Mutations in a minibinder against a Nostocaceae phage tail protein

Target, a phage tail protein from Nostocaceae (possibly a single domain of it): MAIYYRQQLYQNGVLISTTYLNSDGNPQPTGFTPLSTDIISSTPPPFLPDWANFNRAMISDTGYNRIANATLNQRAVSRLETIVTPAGYTDGIDNKDYPLVKACWDLIVTGLPLLNKVNAAEIAAWNAIASAAFMQFKFDSDGKMVLI

Starting design, a minibinder of 68 residues: SNRRMLFQQLFMRASSPEGFRIVAEFLEHLTREQVREILDYFVPGADSSAYSEAQREFLRELKRKYLQ

Structure prediction before any mutation:
């Protein structure tokens, strides 16, 4: 007896895909059929990244505003804020340039003077914001962006 | 890890006791070390306004259950 998490995607009321995740979160192969004795927990498909929510939360975040003001890499702050501003999707596909977003973010962090380095509370807050907005990145223990 | 990603998907959609029960059951099928790896990511932000109050309380409950 195993447990699977079933994600079903519908388009116009028609089921167009079914994915099973095992208890480790790993997707099962296409065509996988659970045994009748297996436990199935249905869950919706993952949300698309919500850049509007992420951006709104970050511009109000005390930690972000602190590093945006403290970093020597002020040009990176301006560039980051420009490139993340409108949430744009083309045909449901996220159109953000994630490597460029990461590059700008990391420059802000590496540009911090020694006495102004990021702290664990700031990183925890940024990770909560990213998680709640379903971002495809996280922040490591140095505050650097890690793409998922 | 894929376990952390699945936890995130279940947790961020939880708004009812049934939703939180599903998250709790997912964790009960993991080893304590696997649960700690997930919670080390989420519990530091347990007071964040990015989560609902129910989600924050659930994270505090998980901290008490698994990290003490």
């Amino acid at each position: 007896m195993a447990i699977y998490y079933r994600q079903q995607l519908y388009q116009n009321g028609v089921l167009i895909s079914t994915t099973y995740l095992n208890s480790d979160g790993n997707p099962q192969p296409t065509g996988f059929t659970p045994l009748s004795t297996d436990i199935i927990s249905s869950t919706p498909p993952p949300f698309l990244p919500d850049w509007a929510n992420f951006n709104r939360a970050m511009i109000s975040d005390t930690g972000y505003n602190r590093i945006a003001n403290a970093t020597l890499n002020q040009r990176a702050v301006s560039r980051l804020e420009t490139i993340v501003t409108p949430a744009g999707y083309t045909d449901g596909i996220d159109n953000k340039d994630y490597p460029l977003v990461k590059a700008c973010w990391d420059l802000i962090v590496t540009g911090l003077p020694l006495l102004n380095k990021v702290n664990a509370a700031e990183i925890a807050a940024w990770n909560a914001i990213a998680s709640a907005a379903f971002m495809q990145f996280k922040f490591d223990s140095d505050g650097k962006m890690v793409l998922i | 890890s894929n376990r952390r990603m699945l936890f995130q998907q279940l947790f961020m959609r939880a708004s009812s006791p049934e939703g939180f029960r599903i998250v709790a059951e997912f964790l009960e099928h993991l080893t304590r070390e696997q649960v700690r790896e997930i919670l080390d990511y989420f519990v530091p932000g347990a007071d964040s306004s990015a989560y609902s109050e129910a989600q924050r309380e659930f994270l505090r409950e998980l901290k008490r259950k698994y990290l003490q």

The site on the target includes a strand bearing Ile3 and Tyr5, loops at Asn22–Asn26 and Thr43–Phe47, a helical stretch at Asn127–Ala132, and Phe134, Met135, Lys138 and Ile148 beyond it. The binder's first helix makes most of the contacts, joined by its second and third helices and a later loop. All structures and binding effects described here come from computation rather than experiment. Each variant is built on and compared with the baseline, the best design up to that point.

Q34M changes a glutamine in the binder's third helix that has no lasting contact with the target. Predicted binding is essentially unchanged, and the starting design remains the baseline. Methionine finds no partner either, which probably explains the neutral result.

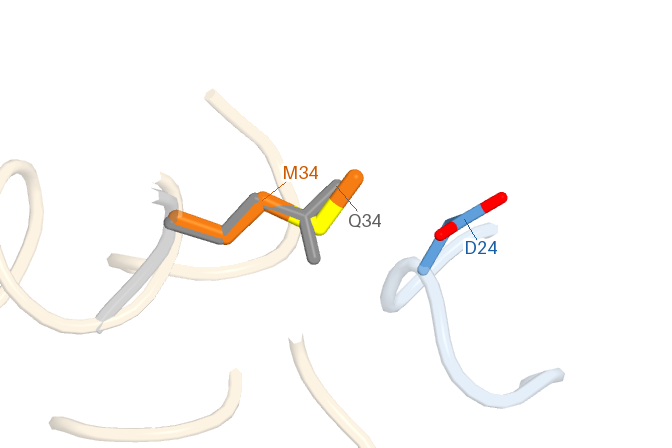
Q34M near target Asp24, with the old side chain in gray, the new one in orange and target residues in blue. Dashes in these pictures mark polar contacts in a single prediction; the text goes by what most predictions agree on, which may be fewer bonds.

R13V/I22M/F26L alters the first and second helices. Binder Arg13 lies against target Pro44 and Phe47 and hydrogen-bonds to the Pro45 backbone, Ile22 grazes target Ser41, and Phe26 rests on target Tyr5. The variant ranks higher and becomes the baseline. Val13 keeps the packing without the hydrogen bond, and Met22 brushes target Ser41 and Ser42. Leu26 stays on Tyr5 and reaches target Ser23, which binder Leu30 now also meets. A closer fit at Ser23 may help, but this comparison cannot single out a mutation.

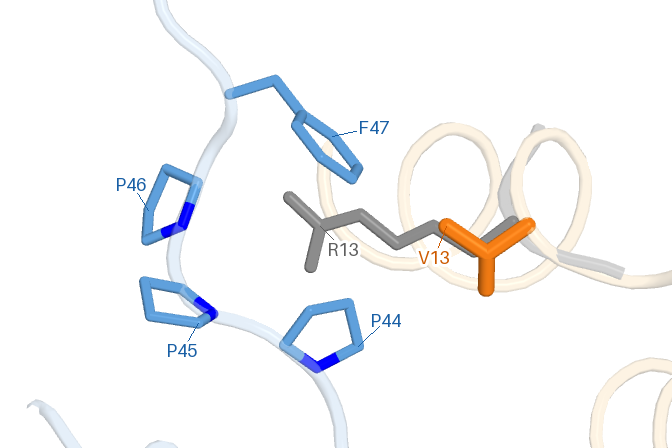
R13V beside target Pro44, Pro45, Pro46 and Phe47.

V13R puts arginine back where binder Val13 touches target Pro44 and Phe47. Predicted binding is reduced, so valine stays. The complex cannot be modelled reliably, leaving the cause unclear, but in this background valine is preferred.

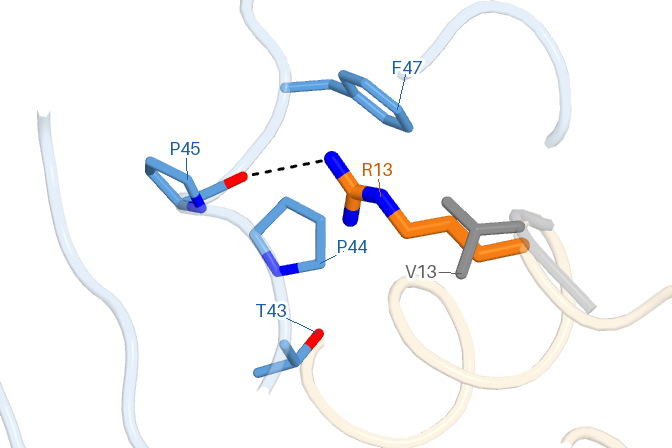
V13R beside target Thr43, Pro44, Pro45 and Phe47.

R4Y/L26F/Y41G spans the first three helices. Binder Arg4 only skims target Ile148, Leu26 contacts target Tyr5 and Ser23, and Tyr41 lies on target Asn127 and Lys138. The variant scores far below the baseline and is dropped. No dependable binding mode emerges. Glycine removes the Tyr41 ring and tends to loosen helices, a plausible cause, though the other mutations may contribute.

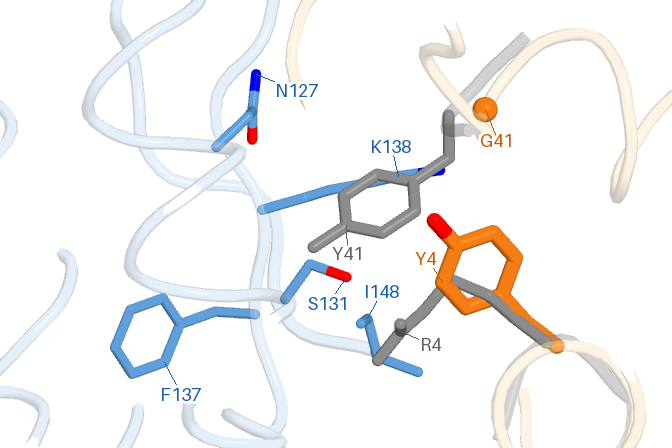
Y41G and R4Y with target Asn127, Ser131, Phe137, Lys138 and Ile148.

N2M/R4Q/V13I stays within the first helix. Binder Asn2 sits against target Gly25 and hydrogen-bonds to Asn26, while Arg4 grazes target Ile148 and Val13 meets target Pro44 and Phe47. The combination is predicted to be strongly deleterious and is not kept. The binder's placement becomes uncertain. Methionine cannot reproduce asparagine's side-chain hydrogen bonding, but that possible cost is not separated from the other changes.

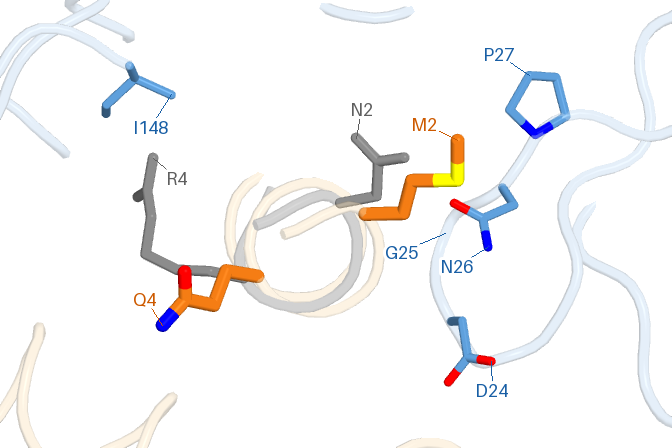
N2M and R4Q overlaid on the baseline pose, with target Asp24, Gly25, Asn26 and Ile148.

V13R/M22V/V35A replaces binder Val13 on target Pro44 and Phe47, Met22 at the edge of target Ser41 and Ser42, and Val35, a third-helix residue without a regular target partner. It ranks about level, and the baseline stands. Arg13 keeps the packing and bonds to the Pro45 backbone, Val22 lightly touches target Tyr5 and Ser41, and Ala35 remains unengaged. Elsewhere, binder Asn2 gains a backbone hydrogen bond with target Asp24, Leu6 reaches target Ser23, and Glu25 meets target Ile3. These added contacts bring no net gain, yet arginine's earlier penalty is not seen, suggesting that the surrounding sequence matters.

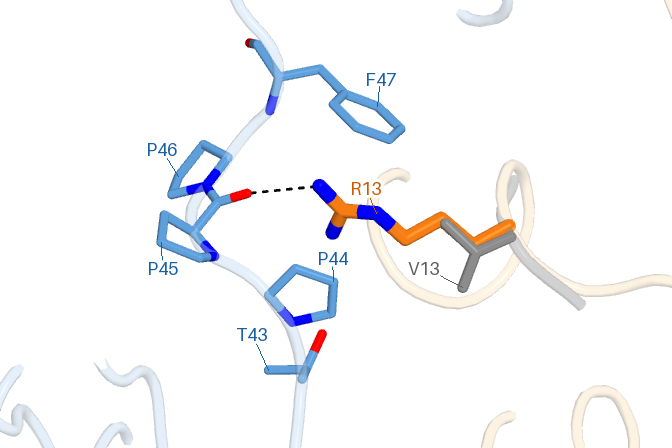
V13R with the target loop from Thr43 to Phe47.

R4F replaces the first-helix arginine that just reaches target Ile148. Predicted binding is greatly improved, and this becomes the baseline. Phe4 lies against both Ile148 and target Lys138. In the starting design Arg4 sits near that lysine, so the mutation probably removes charge repulsion while offering a nonpolar ring to the isoleucine and the lysine's hydrocarbon chain. Binder Met12 and Phe42 also gain contact with target Ser131, and Leu6 with target Ser23. Meanwhile binder Gln8 loses its hydrogen bond to the Ser131 backbone, and Tyr41 leaves target Asn127.

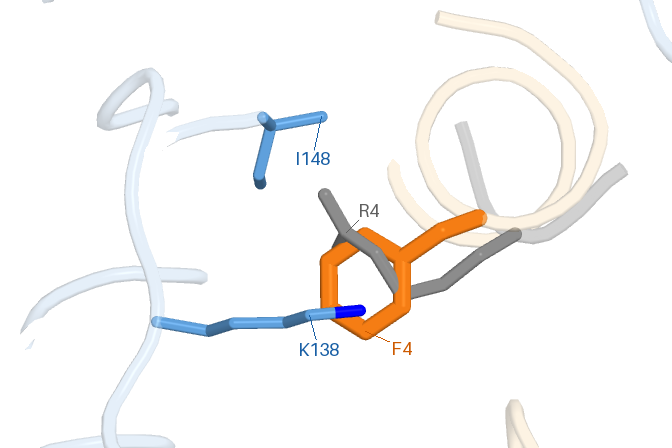
R4F with target Lys138 and Ile148.

Y51L changes a binder loop tyrosine that rests on target Ala128. The variant ranks far lower, and tyrosine is retained. There is no trustworthy model of the new contacts, but leucine may be unable to cover this helix surface as a broad, flat ring does.

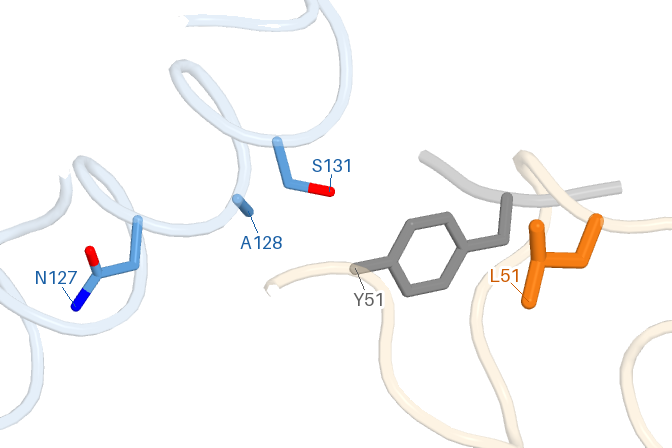
Y51L near target Asn127, Ala128 and Ser131.

R3P acts near the start of the first helix, where binder Arg3 holds target Asp24 through packing, a salt bridge and a hydrogen bond between backbones. Predicted binding is sharply reduced, so Arg3 stays. The variant has no well-defined placement. Proline lacks both the positive charge and a backbone amide hydrogen, and it restricts the local conformation, any of which could undo the pairing with Asp24.

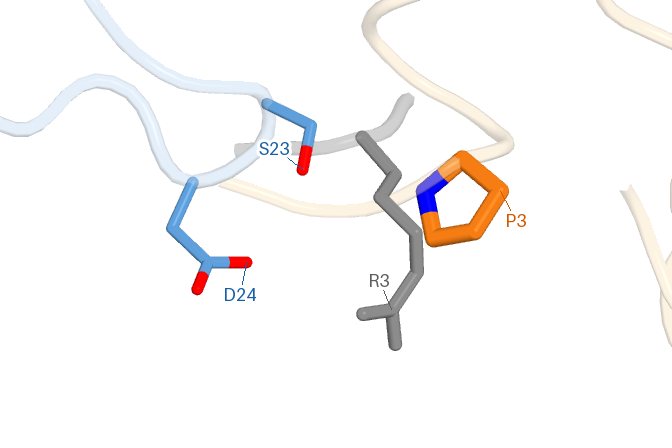
R3P beside target Ser23 and Asp24.

F4L substitutes leucine for the binder ring lying on target Lys138 and Ile148. It scores below the baseline, which keeps Phe4. Leu4 still contacts Lys138 but loses Ile148, suggesting that this position needs reach as well as nonpolar character.

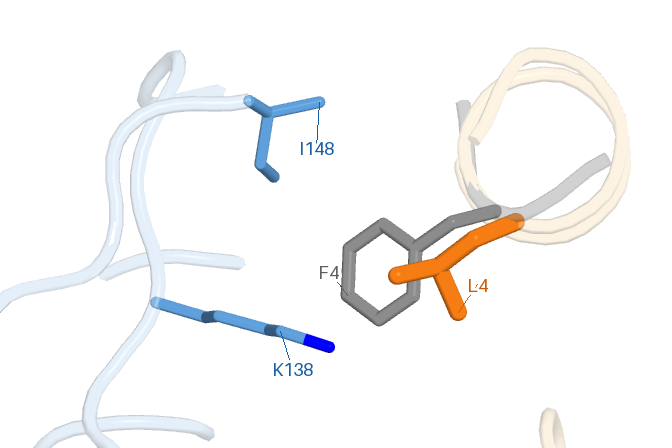
F4L with target Lys138 and Ile148.

S1V changes the binder's N-terminal serine, which makes no persistent target contact. The mutation is predicted to be strongly deleterious and is discarded. The modelled complex is unreliable, and the contacts do not explain the loss.

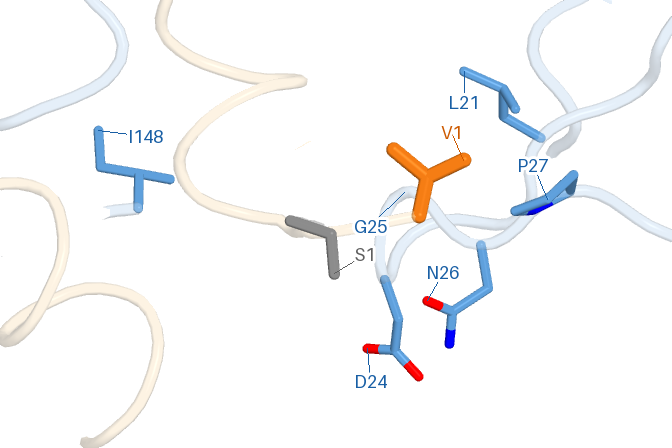
S1V overlaid on the baseline pose, near target Leu21, Asp24 to Pro27, and Ile148.

F42T replaces a third-helix phenylalanine that leans on target Ser131. This variant ranks far below the baseline and is set aside. Its position on the target is unresolved. Threonine is smaller and, being beta-branched, less suited to helices, so it may both lose the contact and unsettle the binder.

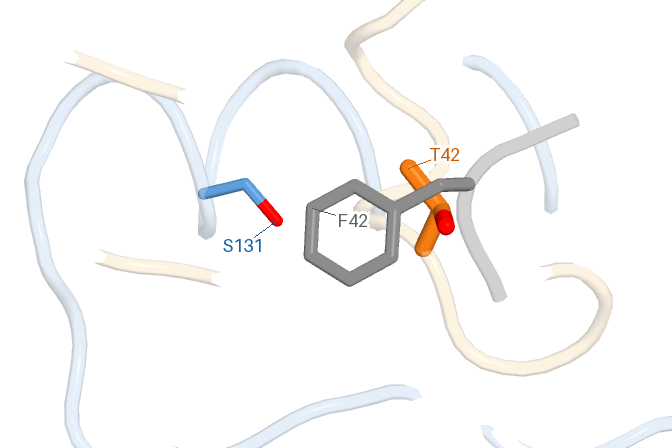
F42T overlaid on the baseline pose, beside target Ser131.

N2D/A50K/Y51K introduces charges at separate parts of the interface. Binder Asn2 now only brushes target Asp24, Gly25 and Asn26, while in the loop Ala50 contacts target Ala128 and Ile129 and Tyr51 shares Ala128. Predicted binding is greatly reduced, and the baseline holds. No convincing complex is obtained. Lysines seem poorly matched to that nonpolar patch, and aspartate could repel Asp24, but their separate effects are unknown.

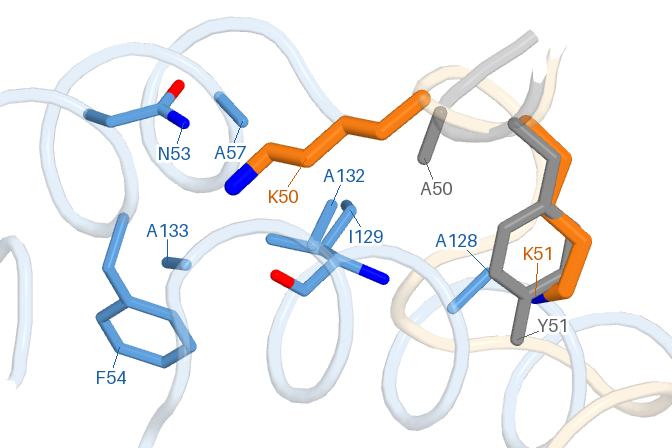
A50K and Y51K overlaid on the baseline pose, with target residues including Ala128, Ile129 and Ala132.

L6Q/Q8F/M12K changes the contact face of the first helix. Binder Leu6 touches target Tyr5, Ser23 and Gly25, Gln8 touches target Ser131, and Met12 spans target Ser131, Ala132 and Phe134. The variant scores far below the baseline and is not carried forward. Its contacts cannot be read with confidence. Polar replacements for Leu6 and Met12 may sacrifice hydrophobic packing, and Phe8 may crowd the interface, though none is tested alone.

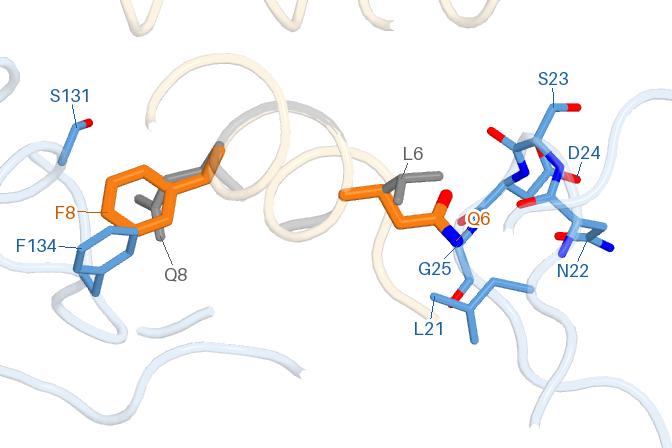
L6Q and Q8F overlaid on the baseline pose, with target Leu21 to Gly25, Ser131 and Phe134.

L10Y enlarges a first-helix leucine that sits against target Tyr5 and Thr43. It ranks much lower, so leucine remains. The prediction settles on no clear arrangement, possibly because the longer, rigid side chain and its hydroxyl do not fit the space.

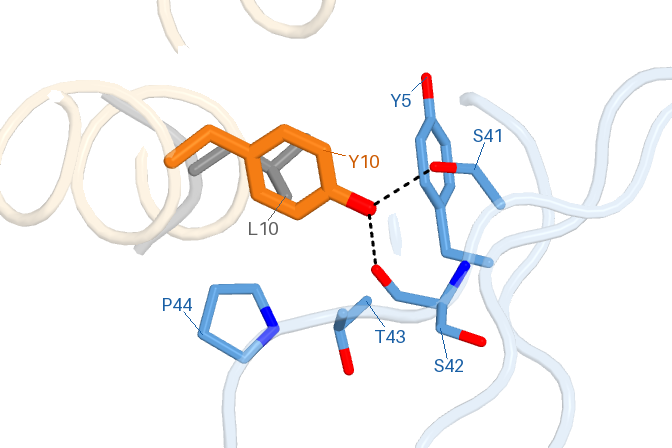
L10Y among target Tyr5, Ser41, Ser42, Thr43 and Pro44.

V13R is now made in the baseline carrying Phe4, where binder Val13 contacts only target Phe47. Predicted binding is improved, and the variant becomes the baseline. Arg13 lies along target Pro44, Phe47 and Phe134 and hydrogen-bonds to the Pro45 backbone. Binder Gln8 gains a hydrogen bond to the target Met135 backbone, and Gln9 meets Phe134. The same mutation ranks lower without Phe4, so that ring may seat the helix in a way that lets arginine use both its long chain and its polar tip.

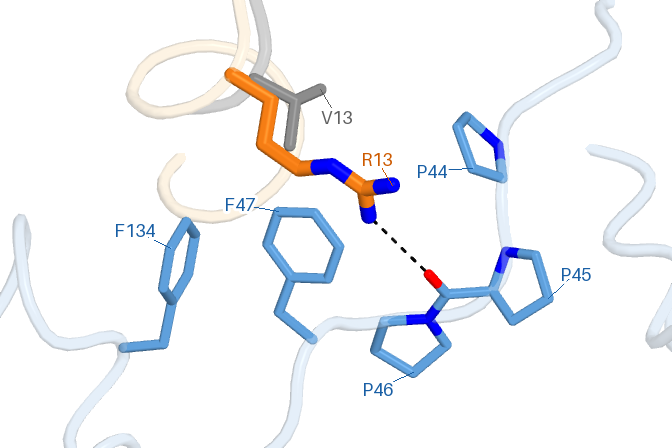
V13R with target Pro44, Pro45, Pro46, Phe47 and Phe134.

Q8I replaces a first-helix glutamine that lies against target Ser131 and Phe134 and hydrogen-bonds to Ser131 and the Met135 backbone. It is predicted to be strongly deleterious, and Gln8 is kept. Ile8 retains only the Phe134 contact. Its side chain cannot form hydrogen bonds, which likely leaves the target's polar groups without a partner.

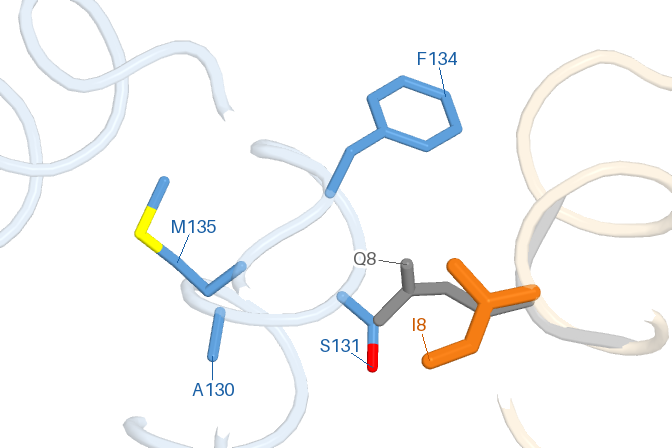
Q8I with target Ala130, Ser131, Phe134 and Met135.

T31S trims a binder loop threonine with no sustained target contact. Predicted binding is about unchanged, and the baseline keeps threonine. Ser31 also stays clear of the target, consistent with the lost methyl group mattering little.

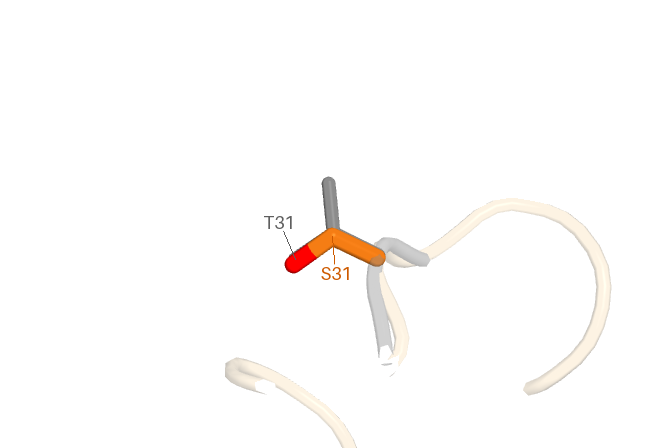
T31S, with no target residue near enough to be drawn.

The best design overall carries R4F/I22M/F26L, with position 13 back at its original arginine. It ranks far higher than the starting design, and its interface is predicted with confidence.

Final design: SNRFMLFQQLFMRASSPEGFRMVAELLEHLTREQVREILDYFVPGADSSAYSEAQREFLRELKRKYLQ

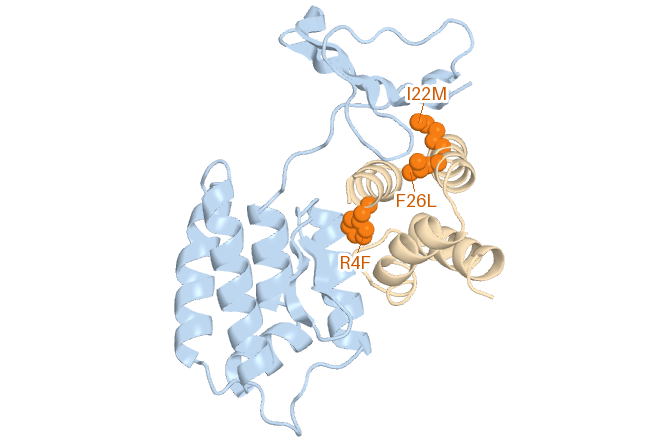
The final complex, with the target in pale blue, the binder in pale orange and side chains that differ from the start as orange spheres.

The predictions favor a binder whose first helix carries the interface. The clearest gain comes from phenylalanine at position 4, which spans target Lys138 and Ile148 and outranks both arginine and leucine. Polar side chains are favored where they have specific partners: binder Arg3 at target Asp24, Gln8 at target Ser131 and the Met135 backbone, and, once Phe4 is present, Arg13 at the target's Pro44–Phe47 loop.

Around these, the models favor keeping the rings of binder Phe42 and Tyr51 against the target helix. Nonpolar packing from binder Leu6 and Leu26 on target Tyr5, Met12 on target Phe134, Tyr41 on target Lys138 and Ala50 on target Ala128 and Ile129 also appears useful, although that evidence comes from combined mutations. The predictions argue against proline at position 3, isoleucine at 8, tyrosine at 10 and, for no evident reason, valine at 1. Less certainly, they disfavor lysines facing the target's nonpolar patches.